The binder covered a mixed surface of HapK, a REDY-like protein from Sphingomonadaceae, where nonpolar side chains from helices lay alongside a strand and loops bearing both nonpolar and charged groups. The binder was an antibody Fv of 227 residues, comprising a VH and a VL chain. All complexes described here were modelled, and the binding outcomes were predicted from them rather than measured.

Target sequence: MRYILHVTSRAVAGREAEYDRWYDEVHSVEMCRLPGILSCTRYRELDMTGTETGLFVADYEVETNDPAALLNSVFAAAPTMRLTDSIDMESPRFTFLKPTGPERI

Starting design: VH: QVQLVQSGAEVKKPGASVKVSCKASGYLEDTAAMHWVRQAPGQGLEWMGYIFDLLDIIKYNEKFKGKATMTSDTSASTAYMELSSLRSDDTAVYYCARVETATPIYKEYWGQGTTVTVSS VL: DIVMTQSPSTLSASVGDRVTITCKASQSILKLLAWYQQKPGKAPKLLISDASTLQSGVPSRFSGSGSGTEFTLTISSLQPDDFATYFCQQRGSLPKTFGQGTKLEIK

Predicted complex (target, then binder):
Amino acid sequence: MRYILHVTSRAVAGREAEYDRWYDEVHSVEMCRLPGILSCTRYRELDMTGTETGLFVADYEVETNDPAALLNSVFAAAPTMRLTDSIDMESPRFTFLKPTGPERI
Amino acid sequence: QVQLVQSGAEVKKPGASVKVSCKASGYLEDTAAMHWVRQAPGQGLEWMGYIFDLLDIIKYNEKFKGKATMTSDTSASTAYMELSSLRSDDTAVYYCARVETATPIYKEYWGQGTTVTVSS
Amino acid sequence: DIVMTQSPSTLSASVGDRVTITCKASQSILKLLAWYQQKPGKAPKLLISDASTLQSGVPSRFSGSGSGTEFTLTISSLQPDDFATYFCQQRGSLPKTFGQGTKLEIK
Repeated sequence: MRYILHVTSRAVAGREAEYDRWYDEVHSVEMCRLPGILSCTRYRELDMTGTETGLFVADYEVETNDPAALLNSVFAAAPTMRLTDSIDMESPRFTFLKPTGPERI
Repeated sequence: QVQLVQSGAEVKKPGASVKVSCKASGYLEDTAAMHWVRQAPGQGLEWMGYIFDLLDIIKYNEKFKGKATMTSDTSASTAYMELSSLRSDDTAVYYCARVETATPIYKEYWGQGTTVTVSS
Repeated sequence: DIVMTQSPSTLSASVGDRVTITCKASQSILKLLAWYQQKPGKAPKLLISDASTLQSGVPSRFSGSGSGTEFTLTISSLQPDDFATYFCQQRGSLPKTFGQGTKLEIK
């Protein structure tokens, strides 16, 4: 069954460009190599004035029969991944999104 | 619910060392950082550093580098902080705090504090 | 290191008063600010994270606002349980730093 693994995170203040580059070139690539993770689309959050809030968003398309088990497998693989010093290590949040129907045009 | 229980109060002489423990119990998330914070008598709070066990990351406030050594025993769910070469100005209450990060809701838990008194 | 400056250092107020405590950062921390309450002999208690997010079990009379370098904690109607010391903490950069504290005393 397909879900979106919705991940939000922050960089260390002032190191957003370094964090963004690491996510694109290293992290998203390593994540998409994991079983059940099919793709990653990345976003920057904006406020009502169109100004970036500093929150980074990654939506992973995932295929799994057990979302909790998939997330545990991500945590089990994390020690083998390359880490950046520019991450706010306590910022990551993880949520599964279940599609409710086809895209409306 | 998570509980943090710290080791008891310590009285030490200058030049000695002390090792404070912080045991976590309850339903513990894998993605957590254990922080150490000190408070000298009648003063504010100072962040000393944290350990993030999942990735074997240790970060120190530069002020305490060389004074404090933070370690953990993941199998015992216990964090430790050792203070070396104690001086009278190391007299403080030392808190551990656990921050659980990879959940939809931010959660933070504090130990009861450990009083370390350094006197001749 | 980011310096956090609280004002006032001491605040005297009566039950029922509206009180405001301010915290200023030496550089932008976006919204990465927490407010803590501490009573004598007790560990700090987290009230508000991310400048304005009220923590579970914290009364709705507590609120936070601000972004960038200036932040406020407001207690809309002071209760006897609210007499304590309040600290802000920035979480945008390491080392994490606290303000010097604001002692809220009964008038």

Residues were numbered sequentially along each chain, not by an antibody convention. Binder residues carry the prefix VH or VL, and those without it belong to the target. The covered surface included F75, A78 and P79 in helices, R93 and F94 in a strand, and R10, L83, M89, E90 and P92 in loops. Each design was made from, and compared with, the best sequence up to that point, termed the parent sequence.

## Design 1: VH L54->F

The VH L54->F variant was predicted to be about as able to bind the target as the parent sequence. This CDR-H2 leucine had only grazed F75, A78 and P79, whereas phenylalanine packed against F75 and A78. Elsewhere, packing was lost between VH H35 and E90, VH L55 and M89, and VH Y106 and R93. These losses may have offset the local gain, and leucine was retained.

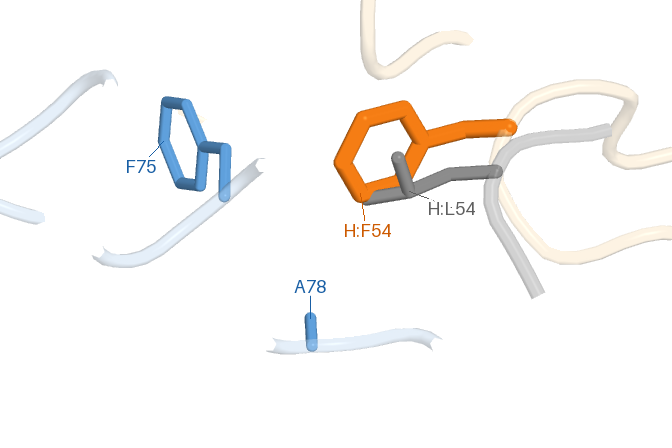
VH L54->F is shown with the old side chain in gray, the new one in orange, and target residues F75 and A78 in blue. In every panel, a dashed line is a polar contact in that particular model; the description keeps to bonds found in a majority of the models.

## Design 2: VH Y50->L

For VH Y50->L, predicted binding was essentially steady. Tyrosine at this CDR-H2 position had made marginal contact with M89 and E90. Leucine settled against M89, as did VH K59, but VH L55 lost its packing with P79 and M89. Nonpolar contact appeared to have been redistributed without net benefit, and the mutation was not kept.

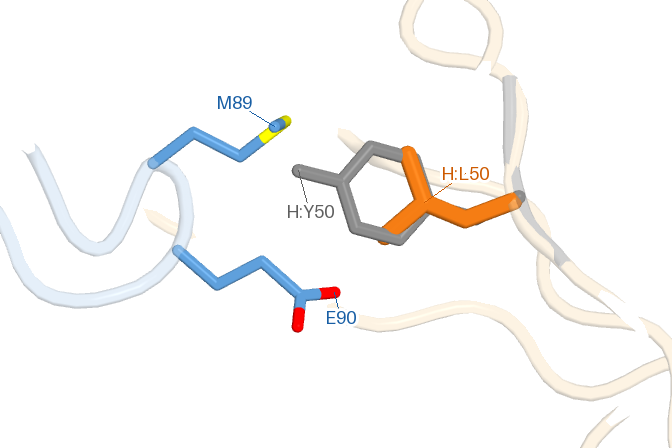
VH Y50->L is shown beside target residues M89 and E90.

## Design 3: VH A33->F

With VH A33->F introduced, the computed affinity for the target rose sharply. The CDR-H1 alanine had rested against E90 alone, while phenylalanine reached both M89 and E90. VH T101 also gained contact with R93, although VH H35 and VH V99 no longer packed against E90, nor VH L55 against M89.

The ring probably filled space that a methyl group could not, covering the methionine and the aliphatic part of the glutamate. Methionine is flexible and polarizable, which makes it a good partner for aromatic rings. VH F33 was carried forward in the new parent sequence.

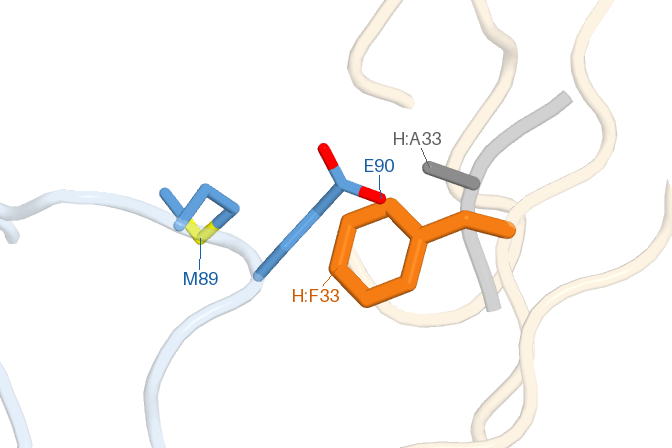
VH A33->F is shown with target residues M89 and E90.

## Design 4: VH F33->E

For the VH F33->E variant, predicted binding deteriorated severely. The binder could not be placed reliably on the target, so no new contacts could be assigned. A plausible explanation was that glutamate removed the aromatic surface facing M89 and brought a negative charge toward E90. Phenylalanine stayed in place.

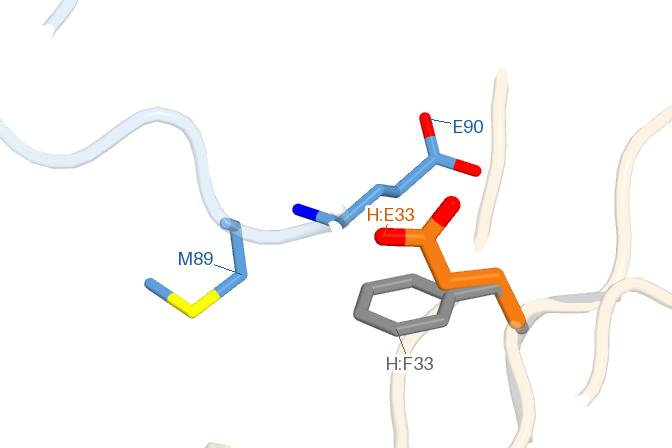
VH F33->E is laid onto the pose of the parent sequence, with target residues M89 and E90.

## Design 5: VH D30->P

Were the binder to take on VH D30->P, the models indicated, binding would hardly change. Aspartate at this CDR-H1 position had no consistent target contact, while proline lay against F75. The added nonpolar contact brought no evident advantage, and the parent sequence was kept.

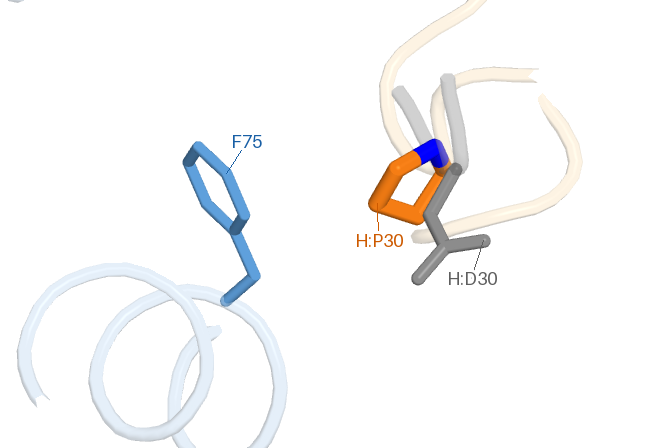
VH D30->P is shown next to target residue F75.

## Design 6: VH T31->W

Relative to the parent sequence, VH T31->W was predicted to favor complex formation. Threonine in CDR-H1 had packed only against F75. Tryptophan preserved that contact and extended to M89, P92 and F94, while VH L55 regained its packing with M89.

The broad indole ring seemed well suited to bridging nonpolar groups from helix, loop and strand, a span beyond the reach of threonine. VH W31 joined VH F33 in the parent sequence.

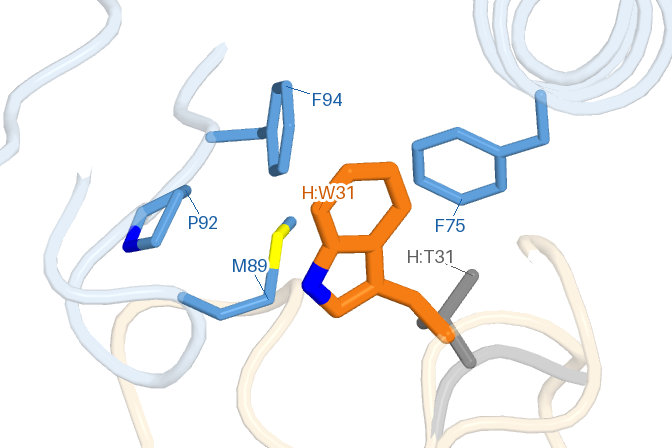
VH T31->W is shown among target residues F75, M89, P92 and F94.

## Design 7: VH T103->S

The VH T103->S mutation was expected to leave the binder about equally able to bind. Threonine and serine both merely brushed R93 and F94 from CDR-H3, suggesting that the threonine methyl group contributed little to the interface. The mutation was not adopted.

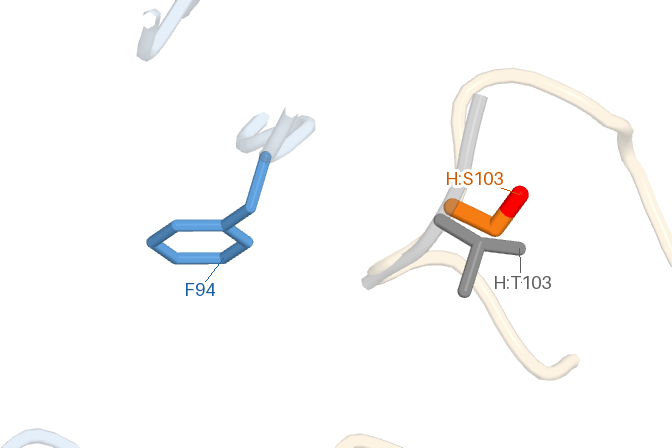
VH T103->S is shown near target residue F94.

## Design 8: VH Y50->P

For VH Y50->P, modelled binding was lower. In this parent sequence the tyrosine packed against E90, whereas proline made only glancing contact with M89 and E90. Both VH W31 and VH L55 also lost their packing with M89.

Because leucine had been tolerated here, albeit in an earlier background, loss of the aromatic ring was probably not the whole cause. Proline restricts the backbone and lacks an amide hydrogen, and it may have distorted the support for neighboring contacts. Tyrosine was retained.

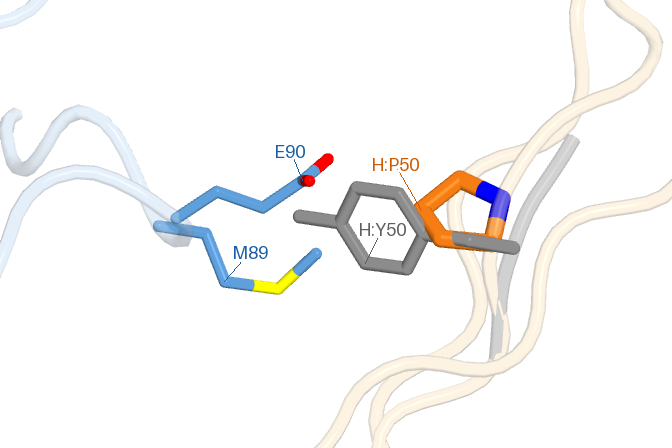
VH Y50->P is shown with target residues M89 and E90.

## Design 9: VH D30->P

With VH D30->P introduced into the parent sequence that now carried VH W31, predicted affinity held roughly steady. Aspartate lightly touched F75 in this background, and proline again packed against it. The substitution was thus neutral beside either threonine or tryptophan, and it was again left out.

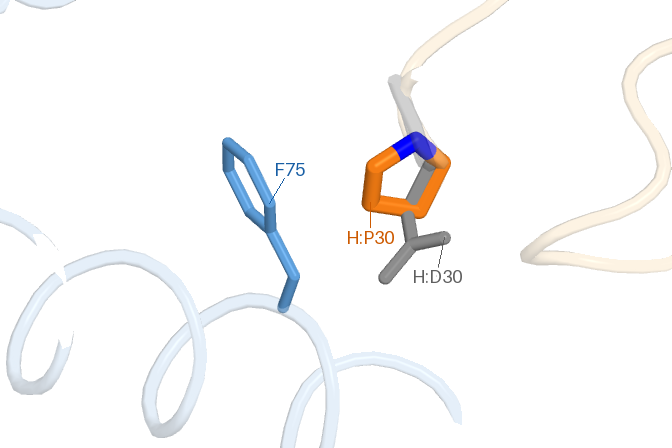
VH D30->P is shown with target residue F75.

## Design 10: VL L30->R

For the VL L30->R variant, computed binding persisted largely unchanged. The CDR-L1 leucine had skimmed R10 and T53, and arginine placed a positive charge close to R10. Like charges would ordinarily repel, but a flexible side chain at the interface margin may have remained solvated enough to soften the penalty. Leucine was kept.

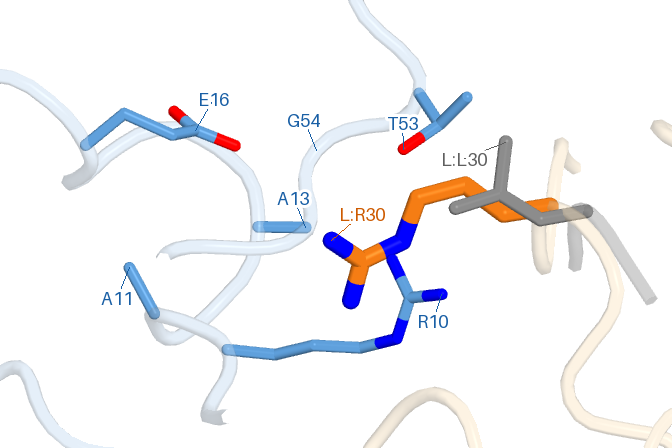
VL L30->R is shown with target residues R10, A11, A13, E16, T53 and G54.

## Design 11: VH Y106->V

When the binder took on VH Y106->V, the predicted result was an improvement in binding. Both tyrosine and valine at this CDR-H3 position made only slight contact with R93, and VH T101 lost its packing against that residue. The contacts therefore did not explain the gain. A smaller, beta-branched side chain may have suited the loop conformation, although this remained conjecture. VH V106 was carried forward with VH W31 and VH F33.

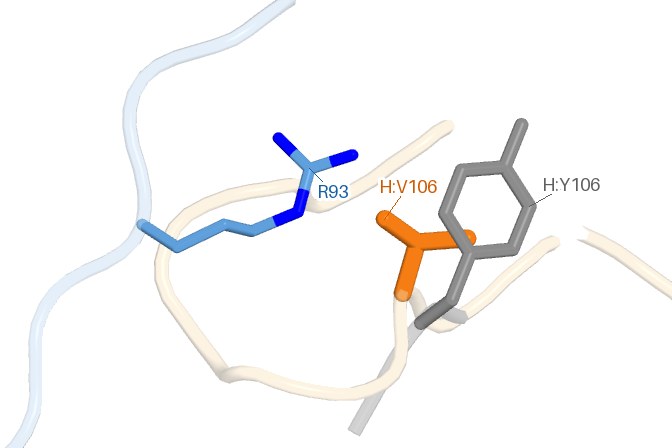
VH Y106->V is shown near target residue R93.

## Design 12: VH Y50->D

Relative to the parent sequence, VH Y50->D appeared in the models to disfavor complex formation. Where tyrosine had packed against E90, aspartate set one carboxylate near another, and VH I57 lost its packing with M89. Charge repulsion and reduced nonpolar surface were likely causes, consistent with the earlier tolerance of uncharged leucine. The mutation was discarded.

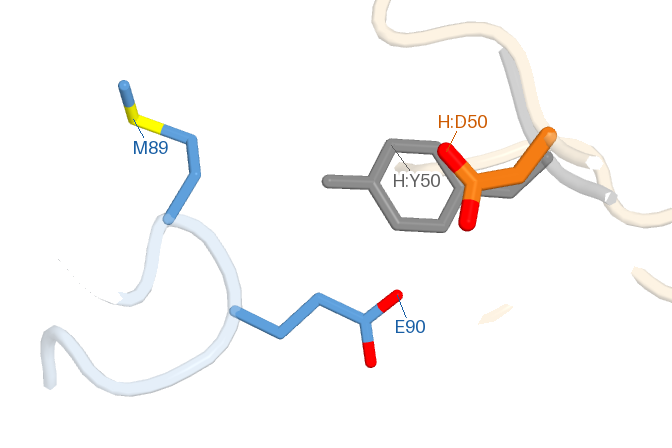
VH Y50->D is shown beside target residues M89 and E90.

## Design 13: VH L54->Y

The VH L54->Y variant was predicted to be less able to bind the target. Leucine in this parent sequence packed against F75. Tyrosine contacted F75 and P79 and hydrogen-bonded to the backbone of F75 and A76, while VH V106 gained packing with R93. However, VH W31 exchanged its contacts with P92 and F94 for A78, and the backbone hydrogen bond from VH T101 to R93 disappeared.

The richer local contacts apparently failed to compensate for the disturbance to the tryptophan and CDR-H3, and leucine was retained.

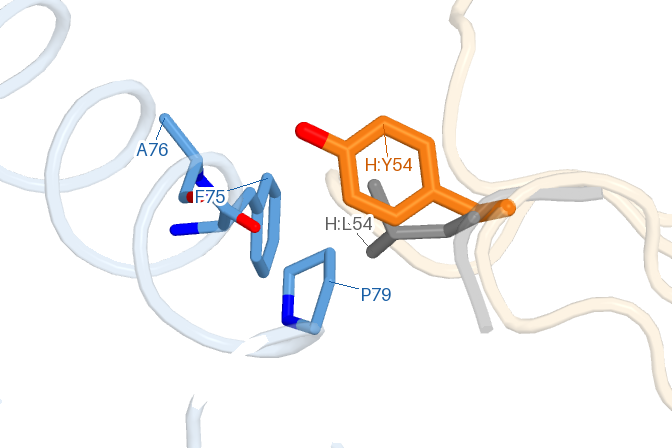
VH L54->Y is shown with target residues F75, A76 and P79.

## Design 14: VH L54->W

For VH L54->W, computed binding was lower. Tryptophan maintained the packing against F75 and added a hydrogen bond to its backbone. New contacts also formed between VH T101 and R93 and between VH P104 and T95. VH W31, however, gained A78 at the expense of M89, P92 and F94.

A bulky ring here may have competed with VH W31 for room around F75. That reading fitted the neutral result for phenylalanine, which had been tested while VH position 31 still held threonine. The parent sequence was unchanged.

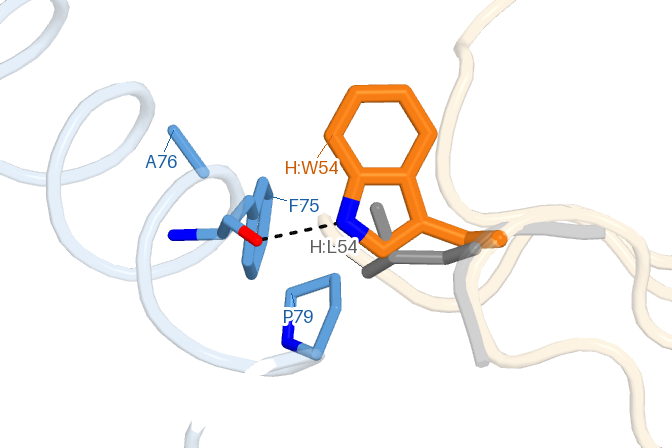
VH L54->W is shown beside target residues F75, A76 and P79.

## Design 15: VH L54->G

With VH L54->G introduced, predicted affinity fell steeply. Glycine gave up the packing against F75 and scarcely reached P79. VH W31 lost M89 and P92, and VH T101 lost its backbone hydrogen bond to R93. New packing of VH W31 with A78, VH P104 with T95 and VH V106 with R93 did not make up the difference.

Removing the side chain probably left a gap beside F75 and loosened CDR-H2. Leucine, which was kept, seemed large enough to fill this space without displacing its neighbors.

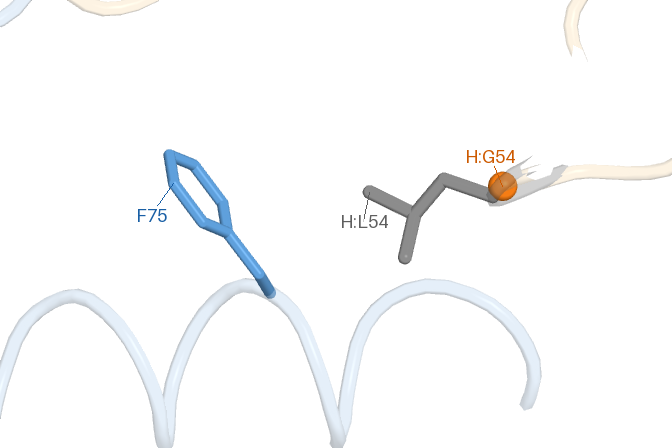
VH L54->G is shown next to target residue F75.

## Design 16: VH T101->S

For the VH T101->S variant, binding was expected to remain much the same. Serine preserved the backbone hydrogen bond to R93, although VH A102 no longer packed against F94. This CDR-H3 position appeared to act mainly through its backbone, which either residue could supply. Threonine was retained.

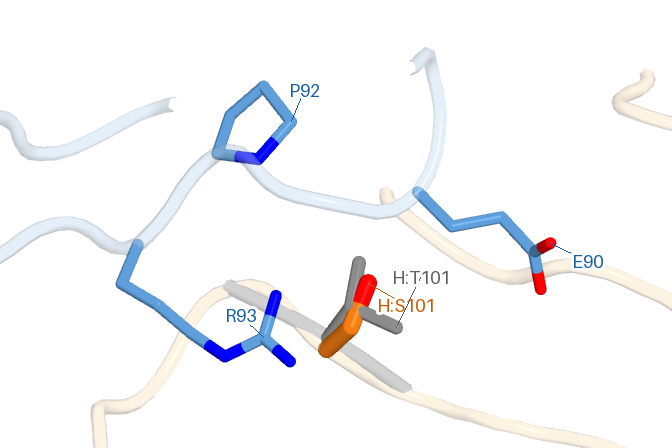
VH T101->S is shown with target residues E90, P92 and R93.

## The resulting interface

The best design combined VH T31->W + VH A33->F + VH Y106->V. It was predicted to bind far better than the starting design, and its interface was modelled with confidence.

Final design: VH: QVQLVQSGAEVKKPGASVKVSCKASGYLEDWAFMHWVRQAPGQGLEWMGYIFDLLDIIKYNEKFKGKATMTSDTSASTAYMELSSLRSDDTAVYYCARVETATPIVKEYWGQGTTVTVSS VL: DIVMTQSPSTLSASVGDRVTITCKASQSILKLLAWYQQKPGKAPKLLISDASTLQSGVPSRFSGSGSGTEFTLTISSLQPDDFATYFCQQRGSLPKTFGQGTKLEIK

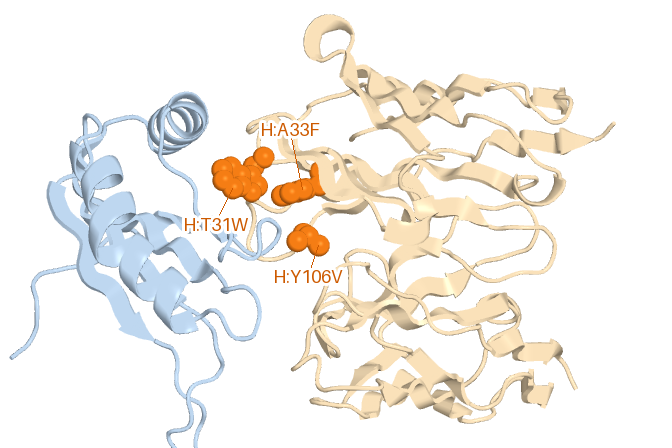
The whole final complex is shown with the target in pale blue, the binder in pale orange, and side chains that differ from the start as orange spheres.

The predictions favored large aromatic side chains in CDR-H1, with VH F33 over M89 and E90 and VH W31 spanning F75, M89, P92 and F94. CDR-H2 completed the nonpolar cover, with a medium-sized leucine at VH position 54 against F75, VH L55 across A78, P79, L83 and M89, and VH F52 and VH I57 against M89. At VH position 50, beside E90, they favored an uncharged side chain of some bulk, and at VH position 106 they preferred valine to tyrosine for reasons the contacts did not reveal.

E90 also received a hydrogen bond from VH H35 and formed a salt bridge with VL K96. The backbones of VH T101 and VH A102 bonded to R93 and F94, respectively, and VL L32 lay against R10. Of these binder residues only VH T101 was varied, so the value of the others was inferred from the modelled structure alone.

The predictions argued against acidic residues near E90 at VH positions 33 and 50, proline at VH position 50, and glycine, tyrosine or tryptophan at VH position 54 when VH W31 was present. The substitutions tried at VH positions 30, 101 and 103 and VL position 30 made little difference. Overall, they favored a binder that covered the nonpolar surface around F75 and M89 without crowding its own side chains, while keeping negative charge away from E90.